# Fitting a nanobody to a Paenibacillus lipoprotein

A proline sits in a loop between two strands of this Paenibacillus lipoprotein, with a histidine, a leucine and several charged residues nearby. That mixed surface is the site for a nanobody binder. All structures here are computed, and the effect of each swap is inferred from how a model rates the interface, not measured.

Target sequence: MKKYGLMLGMLLILILSACSQKEELPPYADSLTGSSEVLIRQEEASRTITDEQELSAMIAILNQGKSIEVPEEAQGINPATAKEAVLMHFPKVDLVYIGDGHVLSGLDGTYYEVPQDIEDYLKVK

Starting nanobody: QVQLVESGGALVQPGGSLRLSCAASGFTLRNEYVRWYRQAPGKEREWVAGMNSPTGSTSYEDSVKGRFTISRDDARNTVYLQMNSLKPEDTAVYYCNVGDFGGYWGQGTQVTVSS

Numbering runs sequentially along each chain, without an antibody scheme. Swaps are always in the binder, and each round builds on the best design so far, initially the starting nanobody.

## The CDR loops against the target's strands

What happens with N52Y, which puts a large ring in CDR2?

Prediction: The swap is expected to reduce affinity sharply. Binder N52 hydrogen-bonds to target E37 and T48 and rests against L39. With tyrosine, the model cannot place the binder reliably, perhaps because the ring cannot fit where the small amide does.

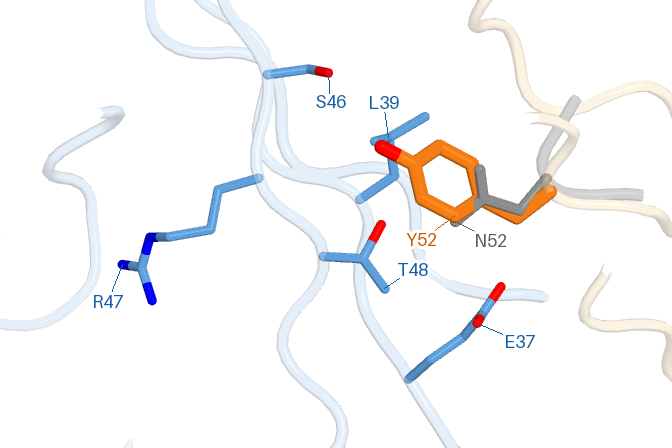
N52Y laid onto the earlier pose near target E37, L39 and T48, with the old side chain gray, the new one orange and target residues blue. These views use one predicted model apiece and draw its polar contacts as dashes; the text goes by what most predictions agree on, which may be fewer bonds.

How does Y33W, one aromatic for another in CDR1, fare?

Prediction: It is strongly disfavored by the calculation. Binder Y33 lies against target L39, H89 and P91, the loop proline, and hydrogen-bonds to E37. Tryptophan leaves the pose uncertain; its double ring may be the wrong shape.

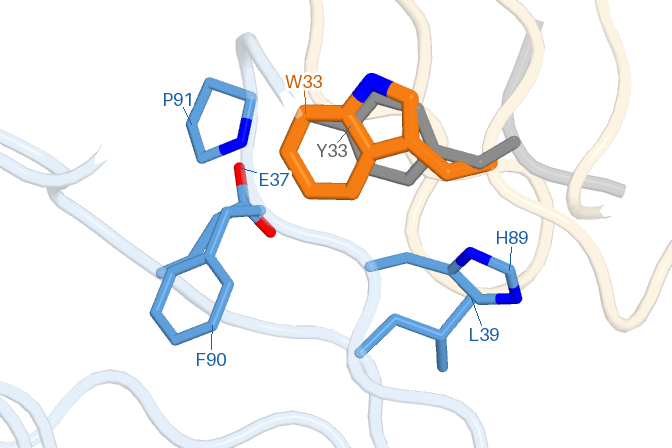
Y33W with target E37, L39, H89 and P91.

What if N52Y comes with two prolines, T58P in CDR2 and G102P in CDR3?

Prediction: This design is predicted to bind much worse. The binder shifts, and its Y52 trades the asparagine's hydrogen bonds for contact with target P91. Binder P102 reaches target A80 and V96, while P58 has no lasting partner. Framework residue W47 of the binder loses its hydrogen bond to the target's P91 backbone.

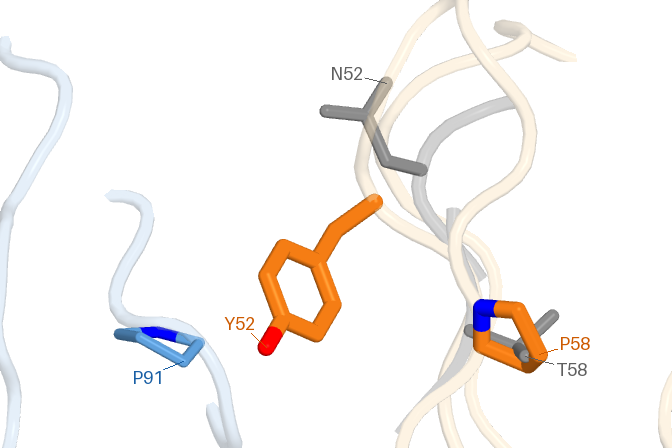
N52Y and T58P near target P91, with the old binder laid onto the new pose.

What follows from Y33R, S59I and F101W, one swap in each CDR?

Prediction: The binder is far less likely to bind, by the model. Its F101 ordinarily nestles among target A80, V96, L104, S105 and G106, and its S59 only grazes P91. Both change along with the tyrosine, and no dependable pose emerges, so no single swap can be blamed.

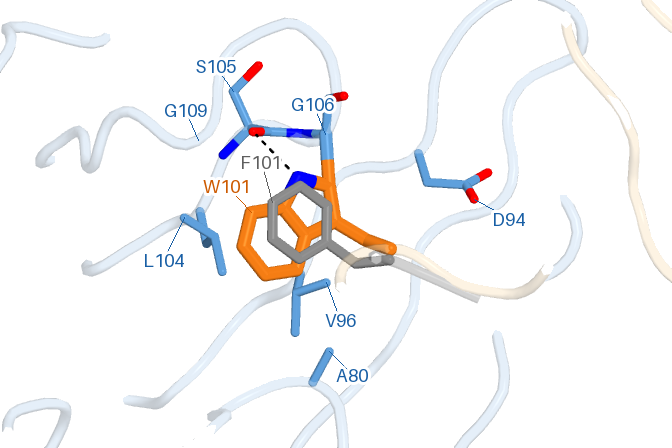
F101W with target A80, V96, L104, S105 and G106.

What does the smaller side chain of Y33V do?

Prediction: It is expected to reduce affinity greatly. Valine keeps contact with target H89 but gives up L39, P91 and the E37 hydrogen bond. Binder N52 also loses its bond to target T48. Valine seems too short to span this patch.

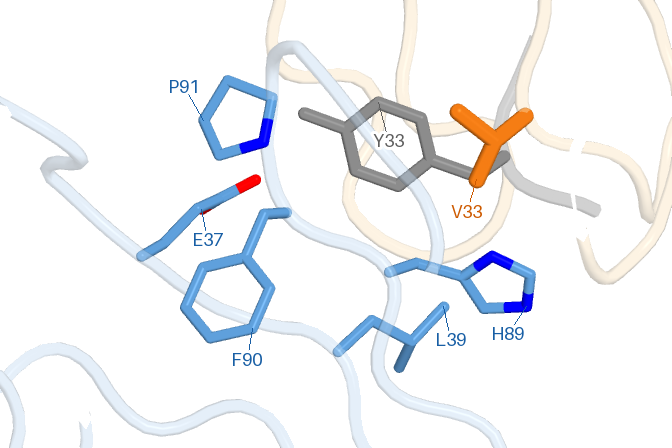
Y33V with target E37, L39, H89 and P91.

How about Y33N together with G99D and D100W in CDR3?

Prediction: The calculation heavily disfavors the trio. Before the swaps, binder G99 makes a backbone hydrogen bond to target H89, and binder D100 a salt bridge to target R41. Afterward the placement is unreliable. Losing a ring and a charge pair while adding an acid near target D94 could all contribute.

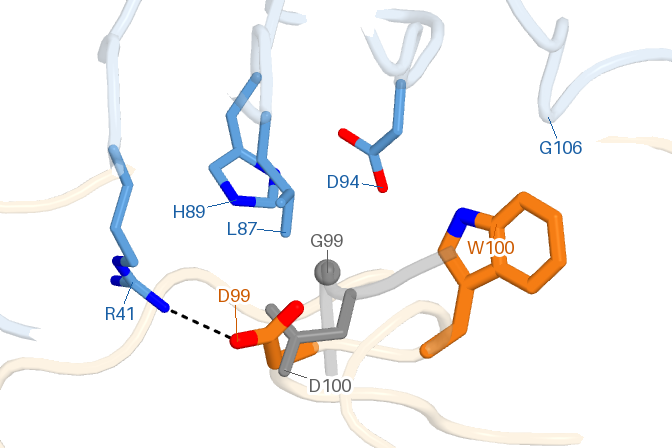
G99D and D100W with target R41, H89 and D94.

## CDR3 and its neighbors around target H89

What does G99S do on its own?

Prediction: The design is predicted to bind better and becomes the best so far. Serine gives up glycine's backbone bond to target H89 and only brushes D94. However, binder R35 gains contact with target P91 and V93, including a hydrogen bond to the V93 backbone. The benefit may be indirect, through how the arginine is seated.

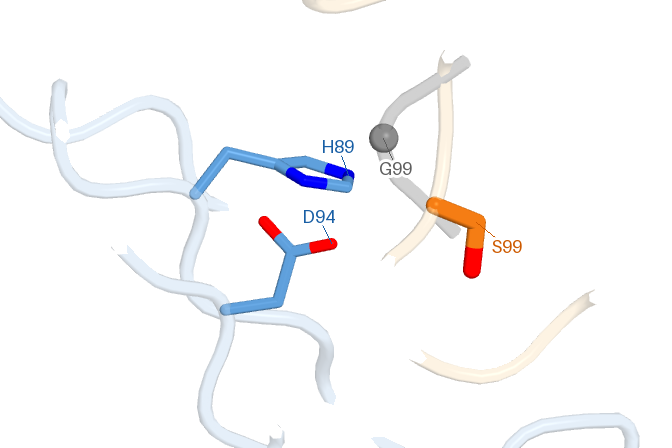
G99S with target H89 and D94.

With serine in place, how does Y33V fare?

Prediction: Again it is much less likely to bind, by the model. Valine retains only target H89, and binder N52 again loses its bond to target T48. A new hydrogen bond from binder S99 to target D94 apparently cannot compensate.

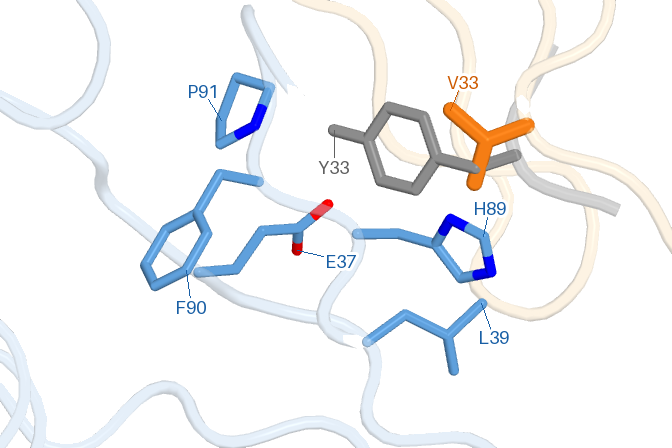
Y33V with target E37, L39, H89 and P91.

What happens when T58P and G102P accompany S53L in CDR2?

Prediction: The set is expected to enhance affinity, and all three swaps carry forward. Binder positions 53 and 58 make no persistent target contact, P102 merely skims target N78, and binder Y33 loses its bond to target E37. The contacts do not explain the gain. Prolines may stiffen the loops, but no swap is isolated.

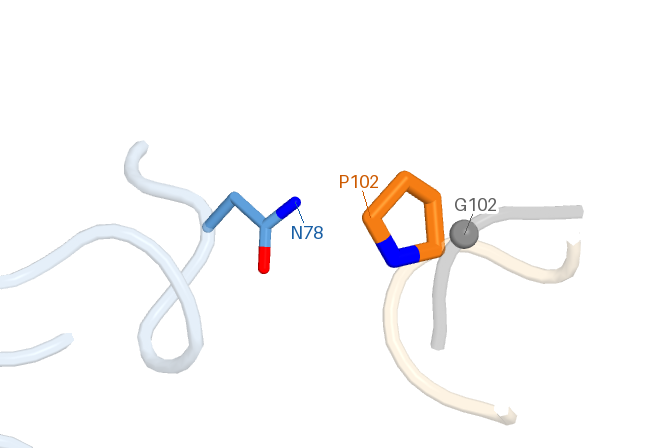
G102P with target N78.

What comes of Y33L with F101Q?

Prediction: The pair is predicted to bind far worse. It removes one ring from target L39, H89 and P91 and another from the patch around V96 and L104. The model finds no trustworthy pose, plausibly because both surfaces lose nonpolar cover.

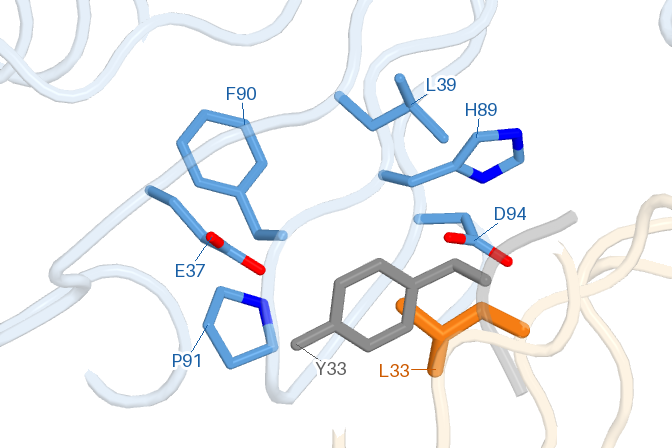
Y33L with target L39, H89 and P91.

## CDR1 from target R41 to the proline loop

How do R30S and N31F change things in CDR1?

Prediction: They are favored by the calculation and join the best design so far. Binder F31 keeps asparagine's backbone hydrogen bond to target R41 and adds contact with R41 and E44, although binder E32 loses its salt bridge to R41. Position 30 has no regular partner either way. A ring can lie well along an arginine, but the two swaps share the credit.

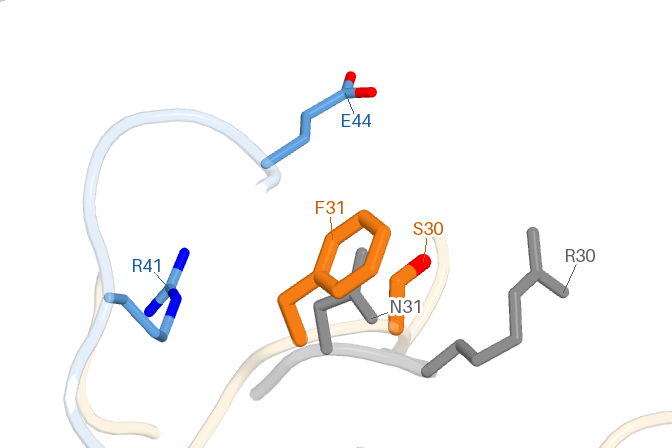
N31F and R30S with target R41 and E44.

What if F31N restores the asparagine, alongside N52D and P54G in CDR2?

Prediction: A large drop in affinity is expected. The pose moves, and binder N31 holds only its backbone bond to target R41. Binder D52 loses target E37, L39 and T48, and G54 loses the proline's contact with L39. Aspartate may be repelled by E37, though it is not tested alone.

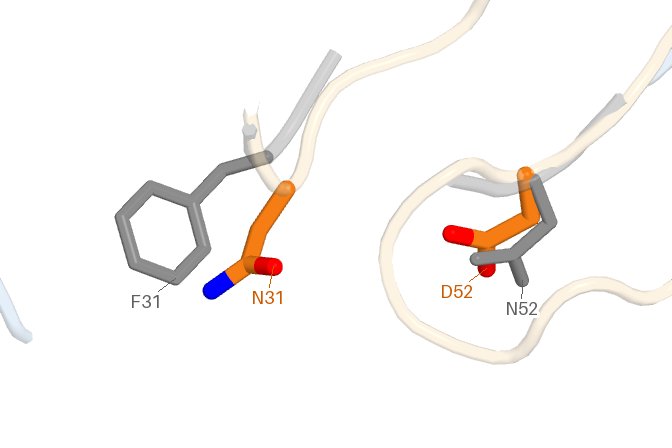
F31N and N52D, with the old binder laid onto the new pose and no target residue close enough to draw.

What is the effect of Y33Q, R35M and D100W?

Prediction: Binding is much less likely, by the model, which cannot settle on a pose. Binder R35 normally hydrogen-bonds to the backbone of target F90 and P91 and forms a salt bridge with D94; methionine's side chain can supply neither interaction. The tyrosine ring and the acid facing target R41 disappear too.

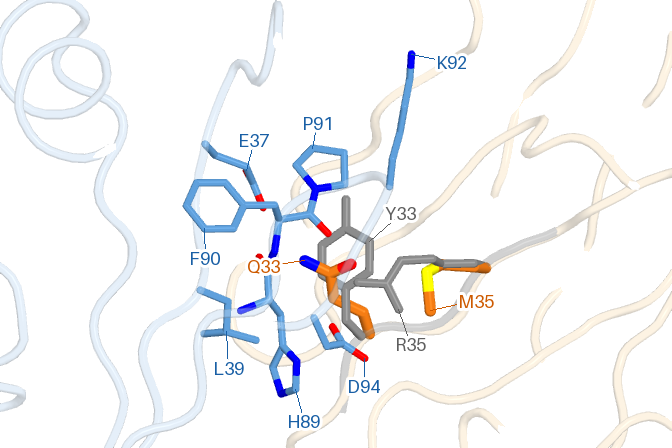
Y33Q and R35M laid onto the earlier pose, with target H89, F90, P91 and D94.

What about E32Q, which removes a charge but keeps the size?

Prediction: It is strongly disfavored by the calculation. Either side chain makes only glancing contact with target L39 and R41, so direct contacts offer little explanation. Glutamate's longer-range attraction to R41 may matter.

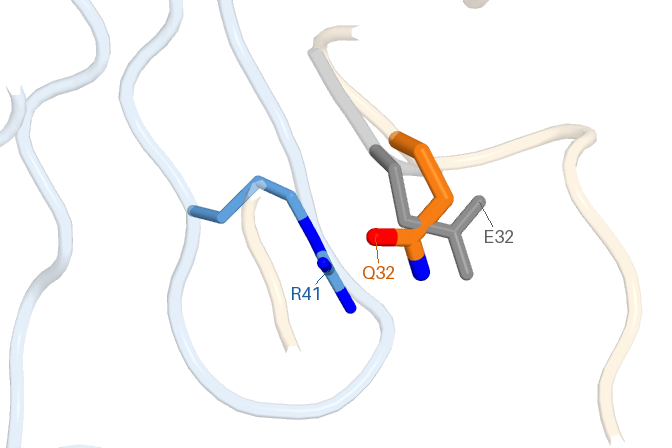
E32Q with target R41.

And R35K, which keeps the positive charge?

Prediction: Lysine is predicted to bind much worse. It retains the salt bridge to target D94, the bond to the F90 backbone and contact with P91, but loses the bond to P91's backbone. Binder S57 also lets go of target E37. Arginine's broad, forked tip can reach several acceptors at once, which may matter beyond charge.

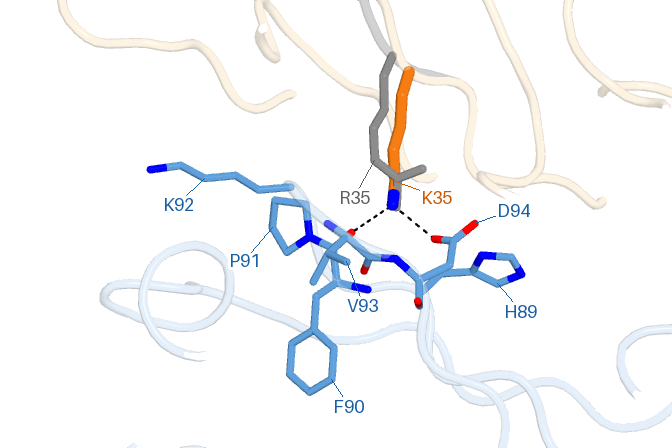
R35K with target F90, P91 and D94.

## CDR2 beside target L39 and E37

What does the longer, more flexible side chain of P54M bring?

Prediction: It is expected to reduce affinity substantially. Proline leans on target L39, whereas methionine finds no stable contact. The binder shifts, its W47 leaving target P91 and its F31 losing the backbone bond to target R41. Proline probably shapes CDR2 as well as touching the target.

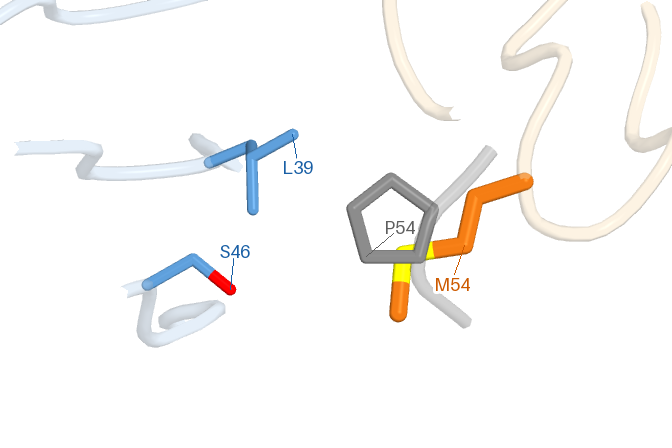
P54M with target L39 and S46.

How does S59R with S99A fare?

Prediction: The calculation disfavors the pair by a wide margin. Binder R59 leaves serine's contact with target P91 to hydrogen-bond with S36 and press against E37, while binder N52 and S57 lose their bonds to E37. Binder A99 only brushes target H89, where serine sits snugly. Arginine may crowd the existing network, but either swap could be responsible.

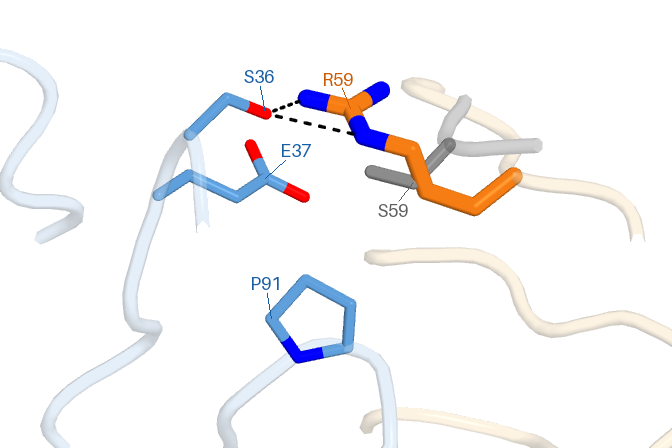
S59R with target S36, E37 and P91.

## What this target wants

The best design overall carries R30S, N31F, S53L, T58P, G99S and G102P. It is predicted to bind far better than the start, with a confidently modelled interface.

Final nanobody: QVQLVESGGALVQPGGSLRLSCAASGFTLSFEYVRWYRQAPGKEREWVAGMNLPTGSPSYEDSVKGRFTISRDDARNTVYLQMNSLKPEDTAVYYCNVSDFPGYWGQGTQVTVSS

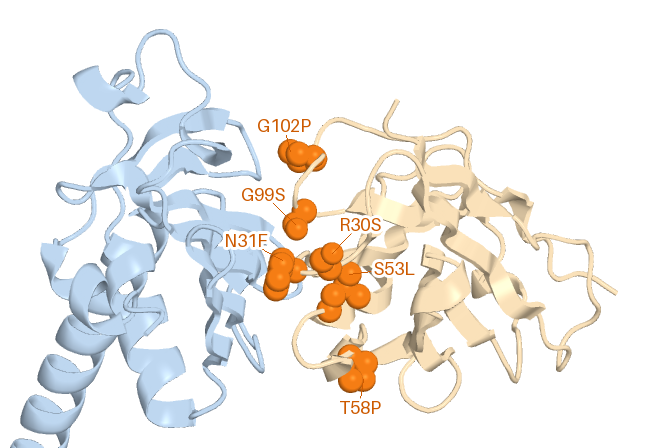
The whole final complex, with the target pale blue, the binder pale orange and side chains that differ from the start as orange spheres.

The predictions favor a binder that surrounds the target's proline loop: tyrosine at 33 across target L39, H89 and P91, and arginine at 35 for the loop backbone and D94. Binder W47 and S59 also contact P91, though neither is tested alone. In CDR2, they favor a small neutral amide at 52 for target E37 and T48, with S57 also bonding to E37 and proline at 54 against L39. Serine suits position 99 beside target H89.

Around target R41, the favored design has phenylalanine at 31 and acids at 32 and 100, though only the glutamate is tested singly. Its substitutions at 30, 31, 53, 58 and 102 are supported only in groups.

The predictions argue against enlarging or shrinking binder Y33 and against bulk at 52 or 54. Even conservative swaps such as R35K and E32Q are best avoided.